# Mutating an antibody Fv against a DUF262 domain protein

The target is a DUF262 domain-containing protein from Cyanophyceae: MNLQSDKIKQQELIETDIQEGRKKVDYNTVEYPLEFFIEQISQKQIDDELNWDTRQQSYFIESLLMGLPVLNIVIDSNENIIDGKQKLYTTINFVNGHLKLENLNKLSTLNGFHFQDLLLSRQRKFKRMTVRTIVLSPSSDASYWLNYQS

The starting Fv, numbered sequentially along its heavy (H:) and light (L:) chains: VH: EVQLVESGPALVKPTQTLTLTCSFSGFSLTTNGIDISWIRQPPGKALEWLALIDGSIYDTYITYSSSLKTRLTISKDTSKSQVVLTMTNMDPVDTATYYCARNYIDDDTDDDYFDLWGRGTLVTVSS VL: QPVLTQPPSASGTPGQRVTISCSGSSSKVRIFGVSWYQQVPGTAPKLLIYGDDKRASGVPDRFSGSKSATSASLAISGLQSEDEADYYCAAEVIVDDPELVFGGGTKLTVL

All structures and binding effects here are computed predictions, not lab measurements.

1. Does H:D35E improve binding? No, the prediction is a regression. In the parent, H:Asp35 in CDR-H1 forms salt bridges with the target's Arg124 and Arg128 (target residues carry no prefix). Glutamate keeps the charge but holds only Arg124, and the Fv docks differently. The longer side chain may be hard to accommodate in the original arrangement.

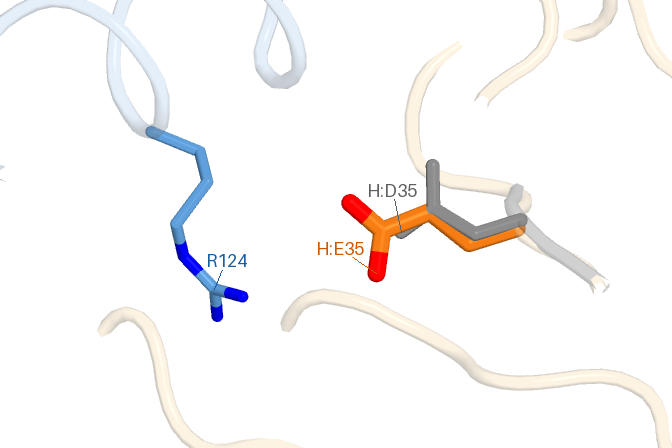
H:D35E near Arg124, with the parent laid onto the new pose, the old side chain in gray, the new one in orange and the target in blue. These views use one predicted model apiece and draw its polar contacts as dashes; a bond that most other predictions lack is treated as absent in the text.

2. Is the variant with H:L52I and H:D59N a better binder than the parent? No, it is predicted to be poorer. Both mutations lie in CDR-H2. Isoleucine rests against Arg124 as leucine does, while neutral asparagine stays near Glu35 but gives up H:Asp59's contact with Ile38 and its salt bridge to Lys127. The missing charge is a plausible cause, though the pair leaves that open.

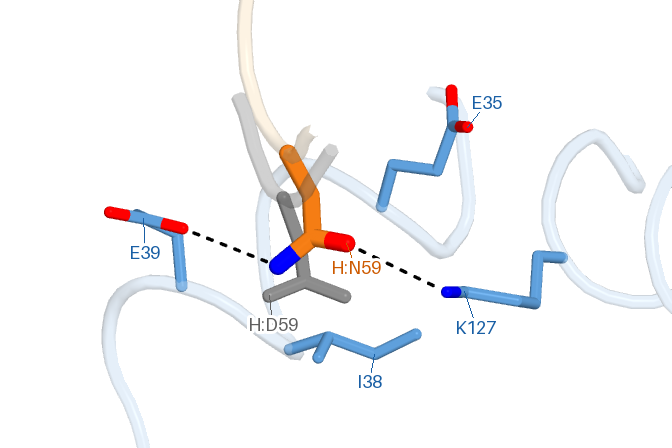
H:D59N with the target's Glu35, Ile38, Glu39 and Lys127.

3. Do H:L52Y and L:E92N together cost us any binding? Yes, predicted binding falls sharply, and the model gives no reliable placement for the Fv. Tyrosine adds bulk where H:Leu52 meets Arg124. Asparagine shortens and neutralizes L:Glu92, a CDR-L3 residue that hydrogen bonds to the backbone of Leu120 and Ser121 and to the Ser121 side chain. Either mutation could be responsible.

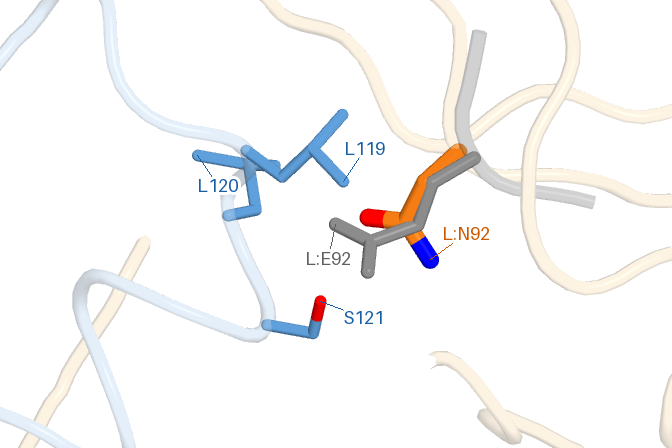
L:E92N with the target's Leu119, Leu120 and Ser121.

4. Is H:I105L an improvement? Yes, modelled binding improves, and this variant becomes the parent. In CDR-H3, leucine lies against the same helical residues as isoleucine: Ser121, Arg124 and Lys125. Elsewhere, L:Pro98 gains a contact with Leu120. Moving the branch point away from the backbone may let the Fv settle more snugly against the helix.

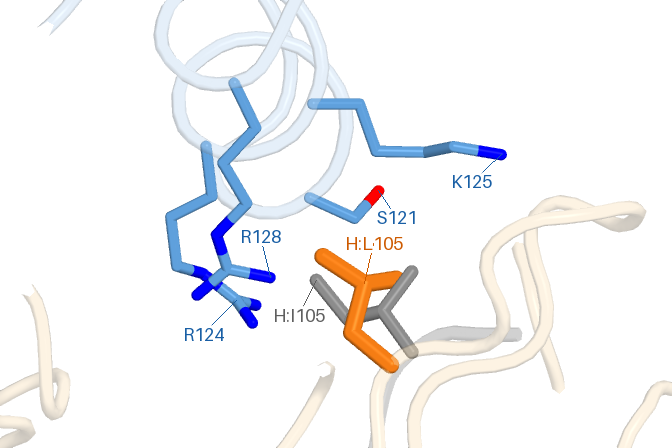
H:I105L with the target's Ser121, Arg124, Lys125 and Arg128.

5. Does L:P98G make a better binder than this new parent? No, a poorer one is predicted. L:Pro98 in CDR-L3 nestles against the stretch from Gln116 to Leu120, whereas glycine only grazes Leu120. Removing the ring takes away nonpolar surface and probably loosens the antibody loop too.

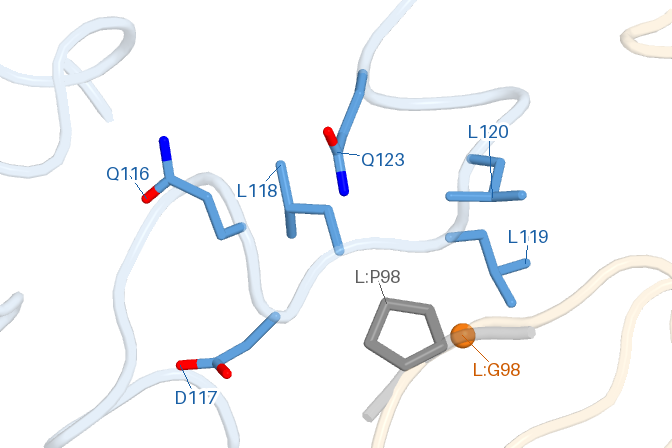
L:P98G with the target's Gln116 to Leu120 and Gln123.

6. Is there a price for combining H:L105E and H:D106Y? Yes, a large predicted loss, with no dependable model of the complex. In the parent, H:Leu105 covers Ser121, Arg124 and Lys125, and H:Asp106 has a backbone hydrogen bond with Lys125. Glutamate might seem suited to such basic neighbors, but it replaces a nonpolar contact, while tyrosine swaps a charge for a large ring. Their effects cannot be separated.

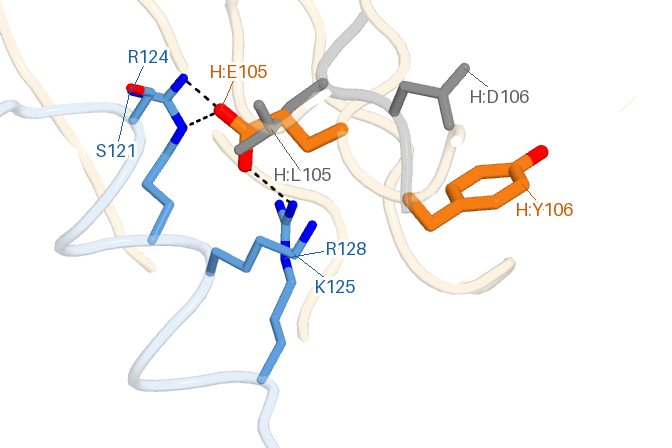
H:L105E and H:D106Y with the target's Ser121, Arg124, Lys125 and Arg128.

7. Does H:D35E paired with L:E99Y improve binding? No, the prediction is a large regression. This time H:Glu35 bridges to both Arg124 and Arg128, yet the Fv again docks differently. L:Glu99 only brushes Leu120, and tyrosine finds no lasting contact there. The mutations' shares are unclear, but keeping the salt bridges is evidently not enough.

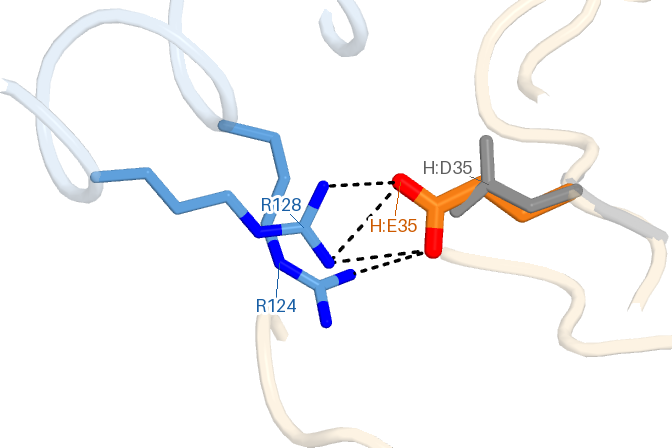
H:D35E near Arg124 and Arg128, with the parent laid onto the new pose.

8. Is the L:E92F variant the better binder? No, it is predicted to be far poorer, and its position on the target is uncertain. Phenylalanine could in principle suit nearby Leu119, but it cannot accept glutamate's hydrogen bonds from Leu120 and Ser121. These residues begin a helix, where exposed backbone NH groups typically welcome a carboxylate.

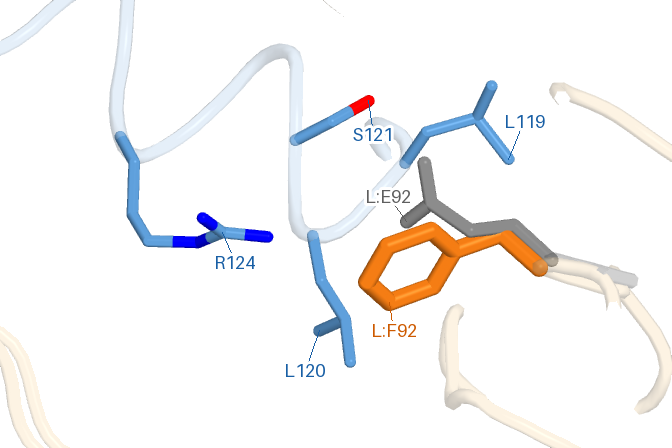
L:E92F laid onto the parent's pose, with Leu119, Leu120, Ser121 and Arg124.

9. Does H:S56P cost us anything? Yes, a great deal of predicted binding. H:Ser56 in CDR-H2 hydrogen bonds to Glu35, which proline can only lean against, having no donor to offer. H:Asp59 also loses its backbone hydrogen bond with Lys127, while H:Tyr61 comes into contact with that lysine. The disturbance seems to spread along the loop.

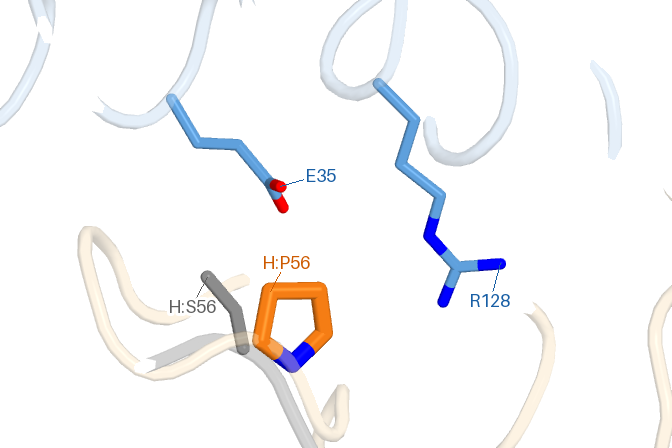
H:S56P with the target's Glu35 and Arg128.

10. Does H:S56Y represent an improvement? No, computed binding regresses sharply. Tyrosine has a hydroxyl, but it lies against Pro33 and Glu35 without restoring serine's hydrogen bond. H:Tyr61 again meets Lys127, and H:Asp59 loses both its Ile38 contact and its backbone hydrogen bond with Lys127. Taken with proline, this suggests the site needs a small donor close to the backbone.

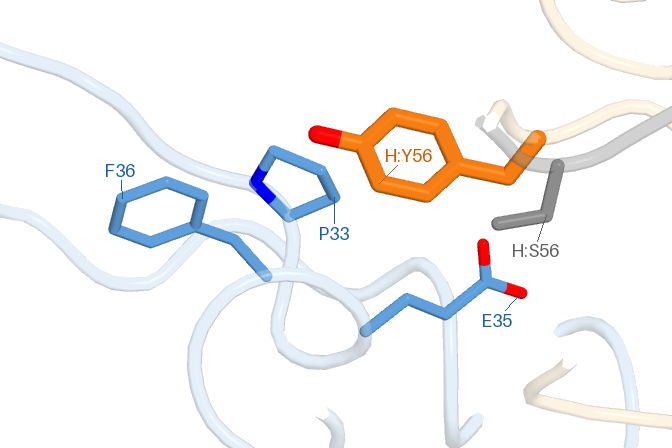
H:S56Y with the target's Pro33, Glu35 and Phe36.

11. Does L:I94W bind better than the parent? No, it is expected to bind far more poorly. L:Ile94 in CDR-L3 makes a nonpolar contact with Leu119, which tryptophan trades for a hydrogen bond to the Asp117 backbone. Across the interface, H:Tyr61 gains Lys127 and H:Asp59 loses its backbone hydrogen bond there. The large ring may nudge the whole Fv out of its preferred fit.

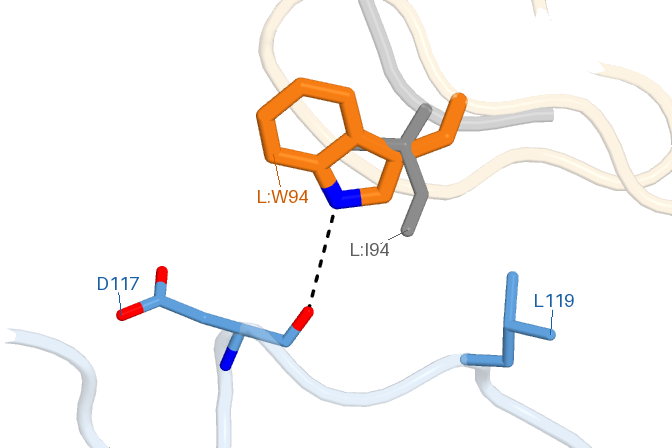
L:I94W with the target's Asp117 and Leu119.

12. Do we give up any binding with L:E92K? Yes, the predicted loss is large, and no trustworthy pose emerges. Lysine cannot accept the hydrogen bonds from Leu120 and Ser121, and it brings positive charge toward an already basic helix. Like asparagine and phenylalanine, it removes the carboxylate, which is probably what this position needs.

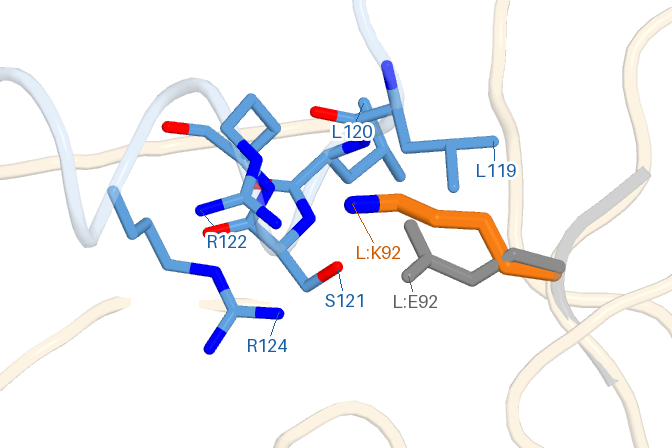
L:E92K laid onto the parent's pose, with Leu119 to Arg122 and Arg124.

13. Is H:D54Y a step forward for binding? No, it is predicted to be a large step back. H:Asp54 in CDR-H2 sits near the like-charged Glu35 but forms a salt bridge with Arg128. Tyrosine removes both interactions, touches Glu35, Arg124 and Arg128, and hydrogen bonds to Arg128 and the Arg124 backbone. H:Thr60 and H:Tyr61 gain contacts too, but H:Asp59 loses Ile38 and its bonds to Lys127, salt bridge included. The lost charge pairs apparently matter more than the added contacts.

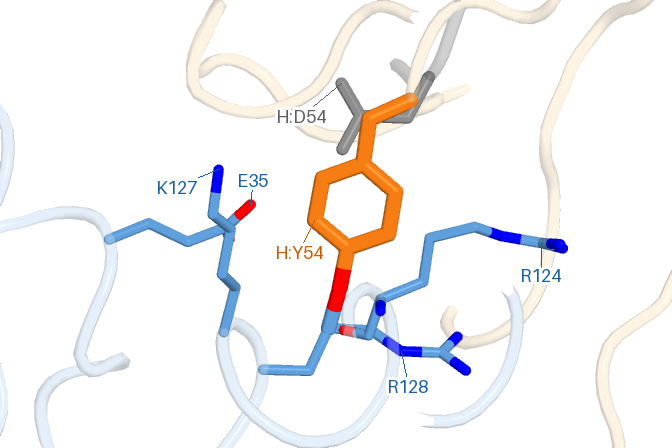
H:D54Y with the target's Glu35, Arg124, Lys127 and Arg128.

14. Is the variant carrying H:L105Y and L:P98M a better binder? No, it is predicted to be much poorer and cannot be placed with confidence. Tyrosine puts a larger ring where leucine meets Ser121, Arg124 and Lys125, and flexible methionine replaces the proline beside Gln116 to Leu120. Either could spoil a close fit.

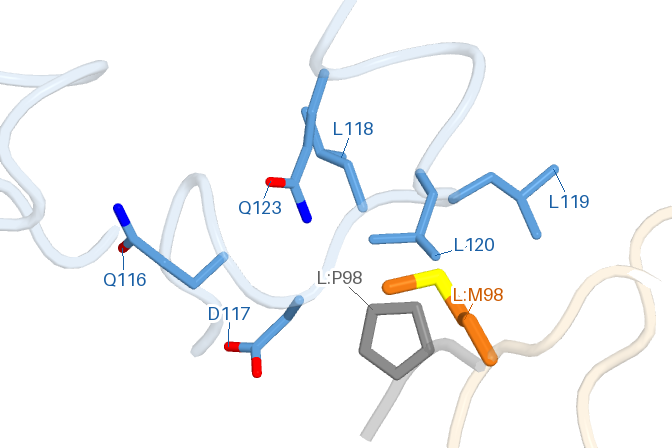
L:P98M with the target's Gln116 to Leu120 and Gln123.

15. Does H:L52S cost us binding? Yes, heavily in the prediction, and the docking becomes unreliable. H:Leu52 lies against Arg124, and small, polar serine probably cannot replace that support. Of the substitutions here, only the similarly sized isoleucine comes with a credible pose, although it and tyrosine each appear alongside another mutation.

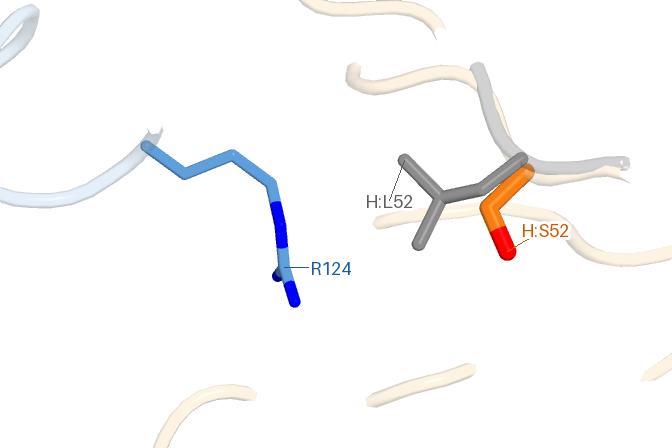
H:L52S laid onto the parent's pose, with Arg124.

16. Do L:F32H and L:E99A together improve binding? Yes, the prediction is an improvement, and both are carried forward. Histidine in CDR-L1 keeps phenylalanine's contact with Leu119, and alanine just brushes Leu120, as glutamate does. Elsewhere, L:Asp97 no longer sits close to the like-charged Asp117. Less repulsion may explain the gain, but neither mutation can claim it alone.

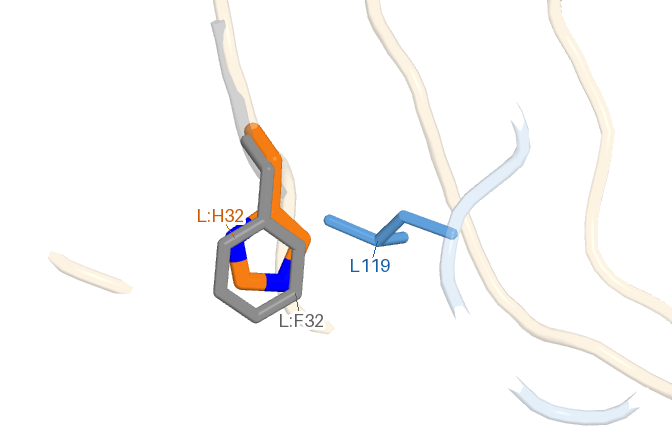
L:F32H with the target's Leu119.

The best design carries H:I105L, L:F32H and L:E99A. It has a confidently modelled interface and is predicted to bind far better than the starting Fv: VH: EVQLVESGPALVKPTQTLTLTCSFSGFSLTTNGIDISWIRQPPGKALEWLALIDGSIYDTYITYSSSLKTRLTISKDTSKSQVVLTMTNMDPVDTATYYCARNYLDDDTDDDYFDLWGRGTLVTVSS VL: QPVLTQPPSASGTPGQRVTISCSGSSSKVRIHGVSWYQQVPGTAPKLLIYGDDKRASGVPDRFSGSKSATSASLAISGLQSEDEADYYCAAEVIVDDPALVFGGGTKLTVL

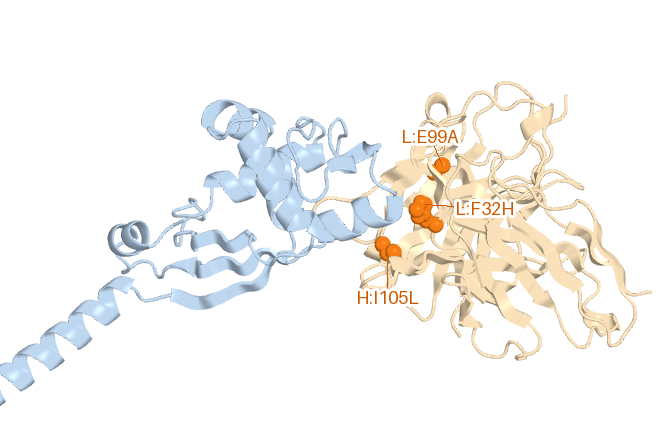
The whole final complex, with the target in pale blue, the Fv in pale orange and the mutated side chains as orange spheres.

So what does this target want? The predictions favor acidic side chains around its basic helix: H:Asp35 for Arg124 and Arg128, H:Asp54 for Arg128 and H:Asp59 for Lys127. H:Asp110 and H:Asp112, never mutated, add salt bridges to Arg122, Lys125 and Arg124. At the start of the helix, L:Glu92 supplies a carboxylate for Leu120 and Ser121.

Among these charges, the predictions favor medium-sized nonpolar residues: H:Leu52 and H:Leu105 against the helix, and L:Ile94 and L:Pro98 around Leu119, where L:His32 paired with L:Ala99 also fits. By Glu35, they favor the small hydroxyl of H:Ser56, with the untested H:Tyr58 covering the neighboring surface.

They disfavor lengthening H:Asp35, removing the carboxylate of H:Asp54 or L:Glu92, shrinking H:Leu52 or L:Pro98, and putting proline at H:Ser56. Large aromatics are also best avoided as replacements: every variant that introduces tyrosine, phenylalanine or tryptophan is predicted to bind far worse, even when it makes new contacts.